The target is a GNAT family acetyltransferase from Flavobacteriaceae: MTINLLTTENITVEMENQMVKLFKQLNPGLQLNPLAKIMEKKNQLSLVYCQEGDQIIGMASMCTYNVFSGSKGIVEDVVVDTAYRGRGLGRQLMEKLLTIAEQKGLTEVLLFTGNHRQSAIRLYTKLGFEKSQSGMYRLKLDQN

The starting binder is a nanobody (VHH): EVQLVESGGGLVQAGGSLRLSCVASGIDVKDHALAWYRQPPGNERDWVATIEDENTYYADSVKGRFTVSRDNAKNTLYLQMNSLEPEDTATYYCWDEADNIWGQGTLVTVSS

Backbone model:
């Protein structure tokens, strides 16, 4: 079992197919962006994935951005195959992203998690995350 | 300091049942992802079952025979093992994901 960073040089059609199938376990009804779009250089994406043999069994993403107040990352789309949940893969994927965050010189990393997910909150706290005082406000935008 | 202590192992006949316990200190079991692993003699450690929040997960080889549960008041994780087979012979360990801490293990021997 290995955890690797996805690059434009190591992408295959088979990997994309597996990642799409895996993401649909997280949100089966969502129309997905094509992998080519999210891997565009301007998107500043770090996507890490976990393999057992040829099978992709987990993935997690972090987008990075620079503003006056810092160089920041936000974690998105953390998913582990249902058949492989409960084995610490989520922790390993997060540790890989945090290593990348340090290598990029980020000043903070953000994530959102449900308030009821006590096990995830304990893991993130152990990894050094703290609950923010700021709330999240969301405005859905139509693409018309 | 987080500590996990397994107990309840022993010798049992094939087809029998056994319940393992893992008593935790330094954590609340209700707030942690906790798992059972087993190491058959001369082999590597294999995942058996996990309890995380309100969800339980099982290896294919034990589904329908083993049940993971916890008693929050006693701060204890359990593994109920039914319909035991000689292939279930192993040292059983409990594991706390957040702290990456293992217990010392308890030996289960299933005789044919």
């Amino acid at each position: 079992m290995t955890i690797n960073l996805l690059t434009t040089e190591n992408i295959t059609v088979e990997m994309e197919n597996q990642m799409v199938k895996l993401f649909k376990q997280l949100n089966p009804g969502l129309q997905l962006n094509p992998l080519a779009k999210i891997m565009e250089k301007k998107n500043q994406l770090s996507l890490v994935y976990c393999q057992e043999g040829d099978q992709i069994i987990g993935m997690a993403s972090m987008c990075t951005y620079n503003v006056f107040s810092g160089s920041k990352g936000i974690v998105e789309d953390v998913v582990v195959d249902t058949a492989y949940r409960g084995r610490g893969l989520g922790r390993q994927l997060m540790e890989k992203l945090l290593t990348i965050a340090e290598q990029k010189g980020l000043t903070e990393v953000l994530l959102f998690t449900g308030n009821h997910r006590q096990s995830a909150i304990r893991l993130y706290t152990k990894l050094g995350f703290e609950k923010s005082q700021s709330g999240m406000y969301r405005l859905k935008l139509d693409q018309n | 300091e987080v500590q996990l202590v397994e107990s309840g192992g022993g010798l049992v006949q094939a087809g029998g049942s056994l319940r393992l316990s893992c008593v935790a200190s330094g954590i609340d079991v209700k707030d942690h992802a906790l798992a059972w692993y087993r190491q058959p003699p001369g082999n590597e450690r294999d995942w058996v079952a996990t309890i995380e929040d309100e969800n339980t997960y099982y290896a294919d080889s034990v589904k329908g025979r083993f049940t993971v549960s916890r008693d929050n008041a006693k701060n204890t994780l359990y593994l109920q093992m039914n319909s035991l087979e000689p292939e279930d012979t192993a040292t059983y360990y409990c594991w706390d994901e957040a702290d990456n801490i293992w217990g010392q293990g308890t030996l289960v021997t299933v005789s044919s």

The site combines a target loop carrying Arg85, Gly86, Arg87 and Gly88, the helical Arg91 just beyond it, and a second helical stretch carrying Gln118, Ser119, Arg122, Leu123 and Lys126. It is rich in positive charge and in glycine, whose backbone no side chain shields. The nanobody meets it with all three binding loops (CDR1, CDR2 and CDR3) and part of its framework. Numbering is sequential along each chain and follows no antibody scheme.

All structures here are computed models, and all binding outcomes are predictions rather than measurements. Each step swaps residues in the template, meaning the best binder design so far.

## Step 1: Positions 35 and 50

Q: Is the variant with Ala35Tyr and Thr50Ser predicted to be a stronger or weaker binder than the template?

A: Much weaker. In the template, Ala35 of CDR1 only grazes target Gly86, while Thr50 of CDR2 rests against that glycine and hydrogen-bonds to its backbone. The variant has no reliable modelled pose. Tyrosine may be too large here, but the effects of the two swaps cannot be separated. Neither is kept.

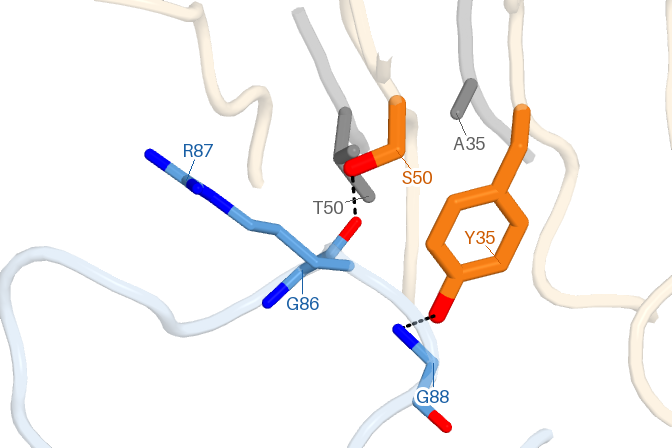
Ala35Tyr and Thr50Ser, with old side chains in gray, new ones in orange, and target Gly86, Arg87 and Gly88 in blue. These views use one predicted model apiece and draw its polar contacts as dashes; the text counts only contacts that most of the models share.

## Step 2: Position 57

Q: Is predicted binding to the target worse or better with Tyr57Trp?

A: Far worse, so tyrosine stays. Tyr57 of CDR2 lies against target Arg85, a common pairing of aromatic ring and arginine. Tryptophan is aromatic too, but it is bulkier and lacks the hydroxyl. Either difference could matter, and the variant's placement is too uncertain to tell.

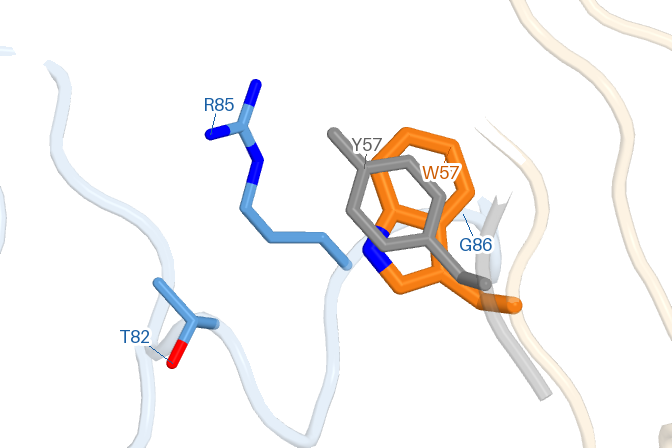
Tyr57Trp beside target Thr82, Arg85 and Gly86.

## Step 3: Position 99

Q: Say Asp99His goes into the binder. Is the prediction a gain, a loss, or no real change in binding?

A: A loss, and the swap is dropped. Asp99 of CDR3 sits against target Lys126 and forms a salt bridge with it. Histidine is mostly neutral and cannot supply that negative charge, which is a likely explanation, although no dependable structure confirms it.

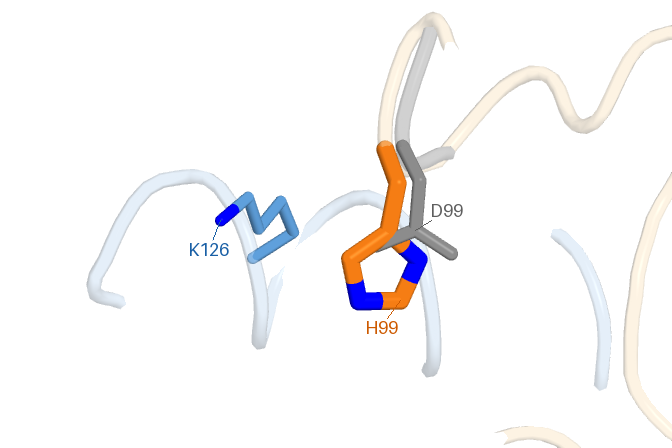
Asp99His beside target Lys126.

## Step 4: Position 35

Q: Would the Ala35Val variant be preferred over the template for engaging the target?

A: No, the template is predicted to bind better. Ala35 just brushes target Gly86, and with valine the binder finds no clear docking position. Since the variant containing Tyr35 also loses, this spot may have little room for more than a methyl group.

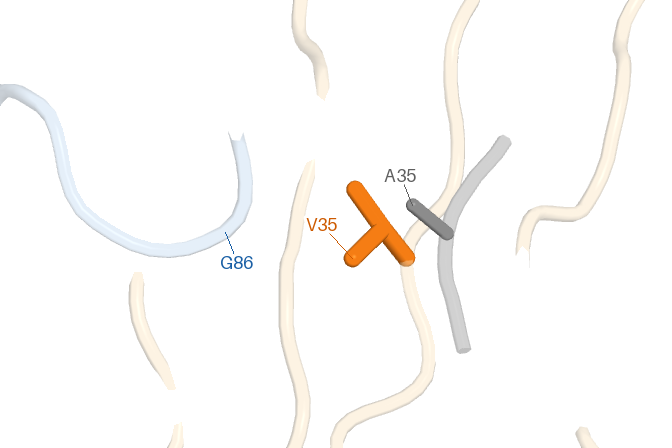
Ala35Val near target Gly86.

## Step 5: Position 31

Q: Is the Asp31Asn variant expected to be a stronger or weaker binder than the template?

A: Neither; it is about on par, and the template stands. Asp31 of CDR1 leans on target Arg122 and forms a salt bridge with it. Neutral asparagine only skims target Gln118, Ser119 and Arg122, while binder Glu97 gains packing against target Arg91. The salt bridge seems either to contribute little or to be offset by that new contact.

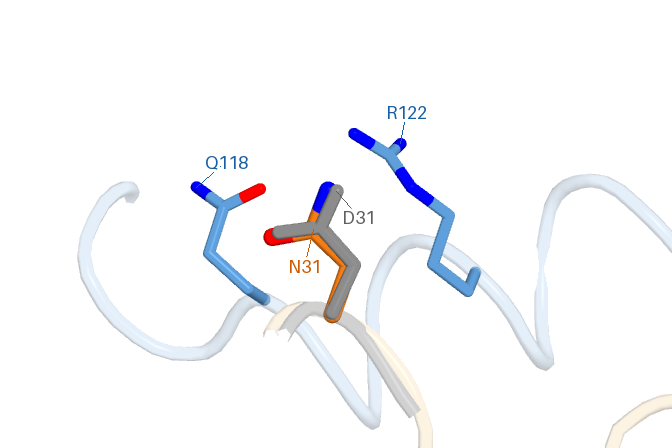
Asp31Asn beside target Gln118 and Arg122.

## Step 6: Position 53

Q: Is modelled binding worse or better with Asp53Gly?

A: Much worse, so aspartate remains. Asp53 of CDR2 hydrogen-bonds to both the side chain and the backbone of target Ser119. A carboxylate is well suited to accepting bonds from hydroxyl and backbone NH groups. Glycine removes it, which probably explains why no trustworthy complex emerges.

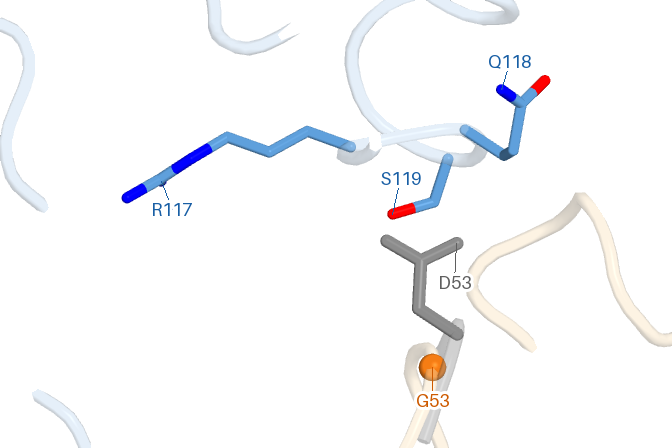
Asp53Gly near target Arg117, Gln118 and Ser119.

## Step 7: Position 98

Q: Suppose the binder carries Ala98Pro. Gain, loss, or no real change in predicted binding?

A: A large loss, and alanine is retained. Ala98 of CDR3 touches target Arg122 and uses its own backbone to hydrogen-bond to target Arg91. Proline lacks a backbone NH and restricts the chain's shape, so it may distort this loop. The variant cannot be placed firmly enough to check.

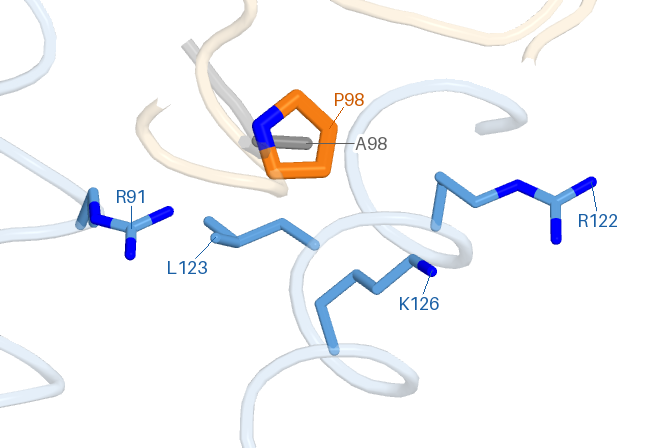
Ala98Pro among target Arg91, Arg122, Leu123 and Lys126.

## Step 8: Positions 53 and 98

Q: Would a variant with Asp53Ala and Ala98Leu be preferred over the template?

A: No, the template is predicted to bind far better. Alanine at 53 cannot make the aspartate's bonds to target Ser119, and leucine at 98 adds bulk where a methyl group meets target Arg122. The pose is unresolved, and either swap or both could be responsible.

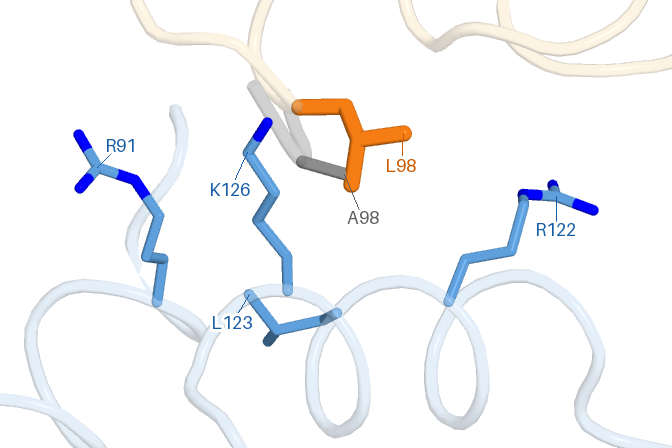
Ala98Leu among target Arg91, Arg122, Leu123 and Lys126.

## Step 9: Position 57

Q: Is the Tyr57Asp variant computed to be a stronger or weaker binder than the template?

A: Far weaker, and it is set aside. An acid might seem a natural partner for target Arg85, yet the binder no longer settles into a definite position. The broad surface that tyrosine offers the arginine appears to be worth more than a short, oppositely charged side chain.

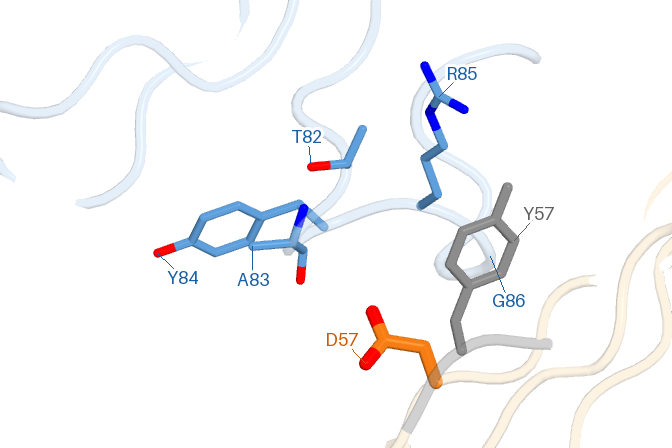
Tyr57Asp beside the target stretch from Thr82 to Gly86.

## Step 10: Positions 57 and 97

Q: Is predicted binding worse or better with Tyr57Ile and Glu97Asp together?

A: Far worse; neither is carried forward. Isoleucine removes the ring that meets target Arg85. Glu97 of CDR3 lies over target Gly88, with its backbone bonded to target Arg91, and aspartate keeps the charge but shortens the reach. With paired swaps and no reliable pose, the cost of each is unknown.

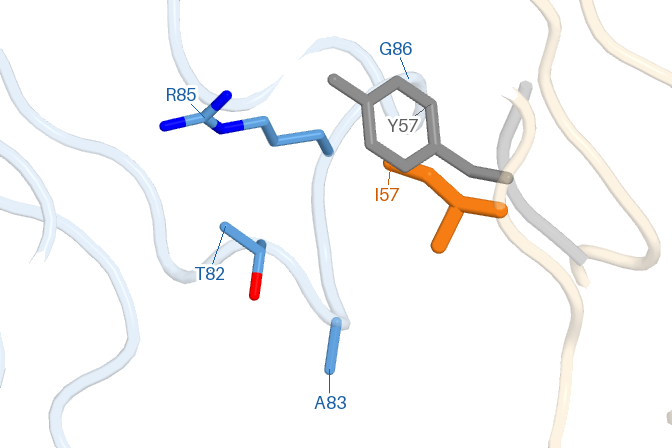
Tyr57Ile near target Thr82, Ala83, Arg85 and Gly86.

## Step 11: Position 50

Q: Say Thr50Gly goes into the binder. Gain, loss, or no real change in predicted binding?

A: A gain, and this variant becomes the template. Threonine's hydrogen bond to the backbone of target Gly86 disappears, leaving only a glancing contact, and binder Glu52 stops packing against target Ser119. In exchange, framework Tyr37 bonds to the backbone of target Arg87, and binder Glu97 both presses against target Arg91 and bonds to its backbone. Removing the side chain may let the target loop seat more favorably, repaying the lost bond elsewhere.

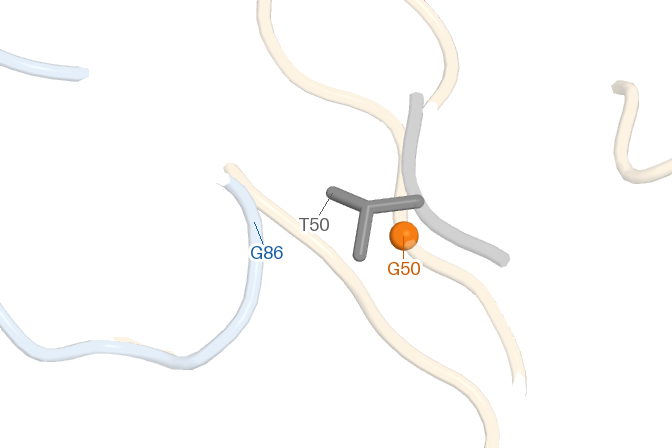
Thr50Gly beside target Gly86.

## Step 12: Position 53

Q: With Gly50 in place, would the Asp53Gly variant be preferred over the template?

A: No, the template is expected to bind better. This time the complex can be modelled, and it shows the bonds to target Ser119 gone and Gly53 without any lasting target contact. Binder Glu52 regains its packing against that serine, but apparently not enough to compensate.

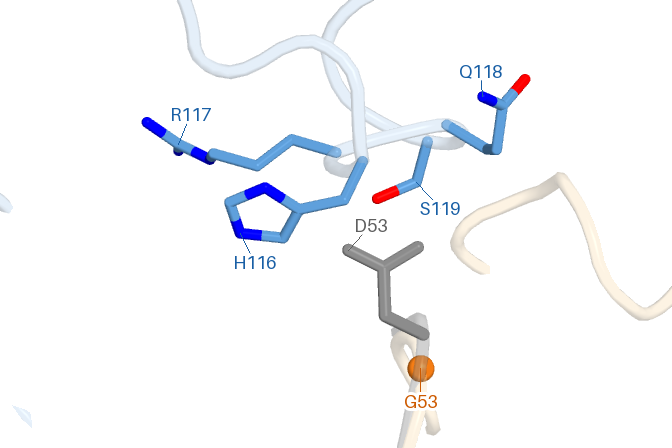
Asp53Gly near target His116, Arg117, Gln118 and Ser119.

## Step 13: Position 53

Q: Is the Asp53Thr variant predicted to be a stronger or weaker binder than the template?

A: Much weaker, so Asp53 stays. Threonine can form hydrogen bonds, but it is uncharged and branches close to the backbone, and the variant yields no convincing pose. Together with the glycine results, this suggests that holding target Ser119 takes aspartate's shape or charge, beyond simple polarity.

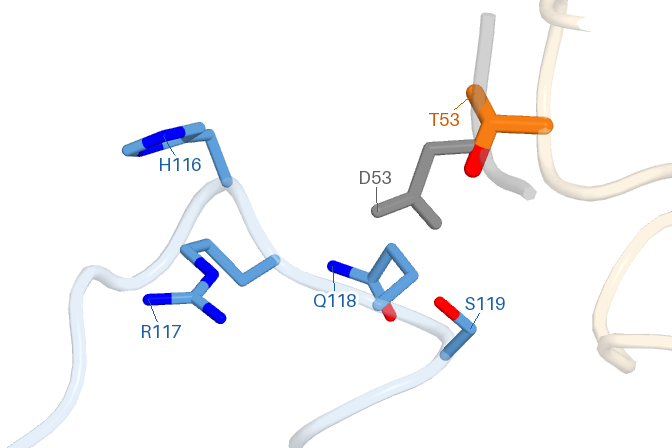
Asp53Thr beside the target stretch from His116 to Ser119.

## Step 14: Positions 57 and 98

Q: Is computed binding worse or better with Tyr57Phe and Ala98Gly?

A: Far worse, and both are discarded. In this template Tyr57 covers target Arg85 and Gly86, while Ala98 touches target Arg122. The swaps remove only a hydroxyl and a methyl group, yet the docking becomes uncertain. The hydroxyl may matter, or glycine may loosen CDR3; this step cannot distinguish the two.

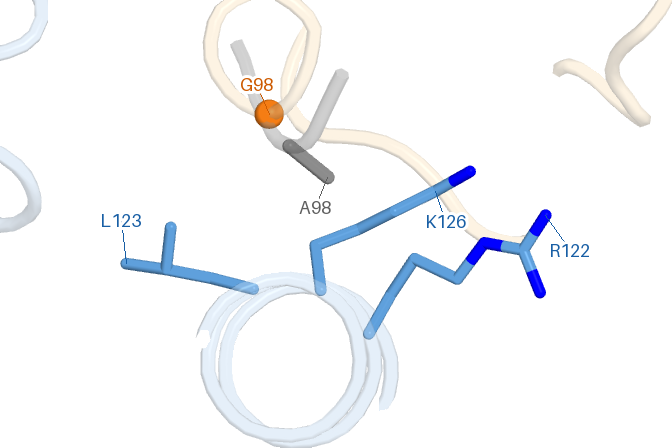
Ala98Gly near target Arg122, Leu123 and Lys126.

## Step 15: Positions 33 and 56

Q: Suppose the binder takes both Ala33Leu and Thr56Leu. Gain, loss, or no real change in predicted binding?

A: A large gain, and both join Gly50 in the template. Ala33 of CDR1 hardly reaches target Ser119 in the previous template, whereas Leu33 bonds to it through its own backbone and packs against target Gly86. Binder Asp53 adds a backbone bond to the same serine, and binder Glu52 trades a hydrogen bond with it for packing.

Position 56 of CDR2 makes no consistent target contact as either residue. The contacts therefore point toward Leu33, whose nonpolar side chain may fill space beside the glycine, but neither swap is tested alone.

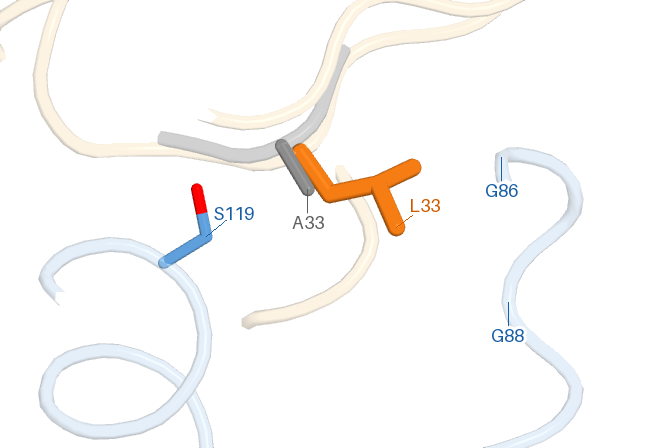
Ala33Leu among target Gly86, Gly88 and Ser119.

## Step 16: Positions 32 and 97

Q: Would a variant with His32Tyr and Glu97Thr be preferred for engaging the target?

A: No, the template is predicted to bind much better. His32 of CDR1 rests on target Arg122. Glu97 now lies against target Gly88, Arg91 and Leu123, and hydrogen-bonds to that arginine through both side chain and backbone. Threonine probably cannot span this space, and tyrosine may crowd position 32, but no secure pose supports either explanation.

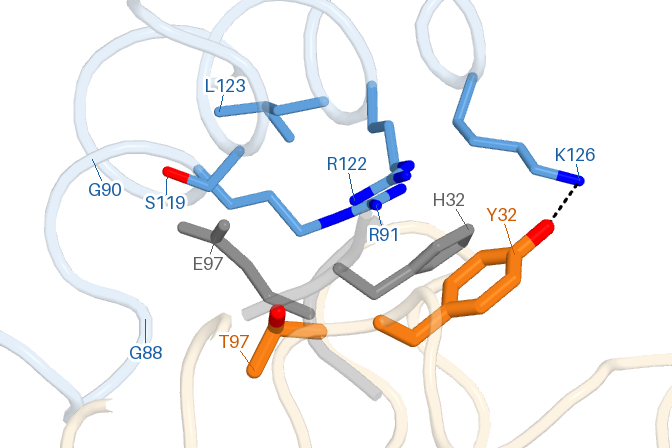
Glu97Thr and His32Tyr with target residues including Gly88, Arg91, Arg122 and Leu123.

## Step 17: Positions 57 and 100

Q: Is the variant with Tyr57Glu and Asn100Tyr expected to be a stronger or weaker binder than the template?

A: Far weaker, leaving the template unchanged. Glutamate replaces the ring over target Arg85 and Gly86, while tyrosine enlarges a CDR3 residue that touches target Arg91. The new contacts cannot be modelled reliably. The result fits the other losses at 57, though Asn100Tyr may contribute too.

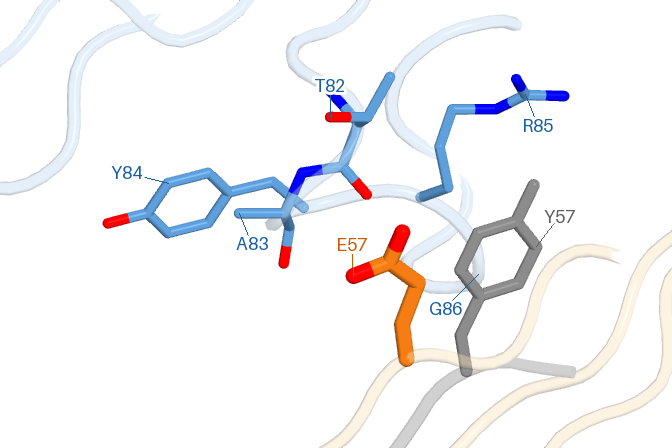
Tyr57Glu beside the target stretch from Thr82 to Gly86.

## Step 18: Position 31

Q: Is predicted binding worse or better with Asp31Gly?

A: Better, and the swap is kept. Aspartate's packing and salt bridge with target Arg122 give way to a backbone-to-backbone hydrogen bond between Gly31 and target Ser119. The backbone of binder Lys30 now bonds to target Arg122, and binder Glu52 bonds to the backbone of target Gly86. Meanwhile, target Ser119 loses its packing with binder Glu52 and its bonds to the backbones of binder Leu33 and Asp53.

Removing the charge with asparagine makes no real difference in the starting design, so the gain may come from glycine's small size and flexibility, which could let CDR1 rearrange.

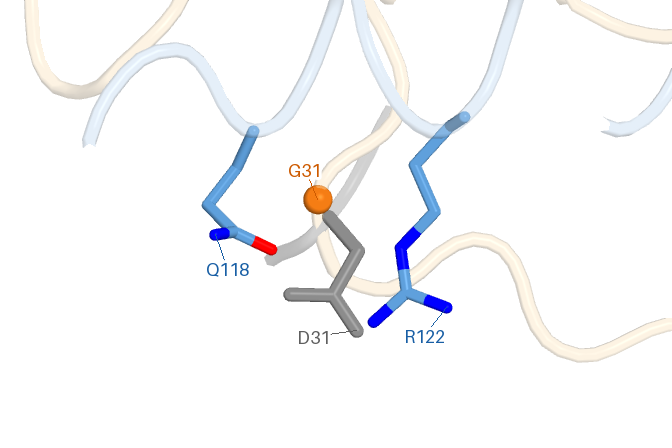
Asp31Gly near target Gln118 and Arg122.

## The final design

The best design carries Asp31Gly, Ala33Leu, Thr50Gly and Thr56Leu: EVQLVESGGGLVQAGGSLRLSCVASGIDVKGHLLAWYRQPPGNERDWVAGIEDENLYYADSVKGRFTVSRDNAKNTLYLQMNSLEPEDTATYYCWDEADNIWGQGTLVTVSS

It is predicted to bind far better than the starting nanobody, and its interface is modelled with confidence.

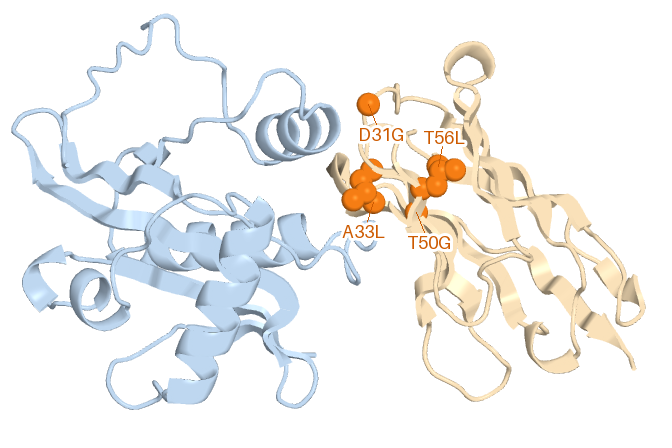
The whole final complex, with the target in pale blue, the binder in pale orange and the side chains that differ from the start as orange spheres.

## What this target wants

The predictions favor a close fit to the target's exposed backbone. Along the target loop from Arg85 to Gly88, the binder supplies the aromatic residues Tyr37, Trp47, Tyr57 and Trp95, with nonpolar Leu33 and hydrogen-bonding Glu52 alongside. Glycine is favored at binder positions 31 and 50, and alanine at 35, apparently because they leave room. Leu56 arrives together with Leu33 and has no demonstrated role of its own.

Acidic side chains are favored where their geometry suits the site. Binder Asp53 bonds to the backbones of target Gln118 and Ser119 and to the serine's hydroxyl, binder Glu97 reaches the backbone of target Arg91, and binder Asp99 pairs with target Lys126. Around them, binder His32 and the compact Ala98 rest against target Arg122, and binder Asn100 against target Arg91.

The predictions argue against replacing Asp53, Tyr57 or Asp99, enlarging Ala35, or putting proline at 98. Other swaps at 32, 97, 98 and 100 are tested only in pairs, so their losses are less specific warnings. Charge alone is a poor guide at this positive site: predicted binding is better with tyrosine than with an acid at 57, and better with glycine than with a salt-bridging aspartate at 31.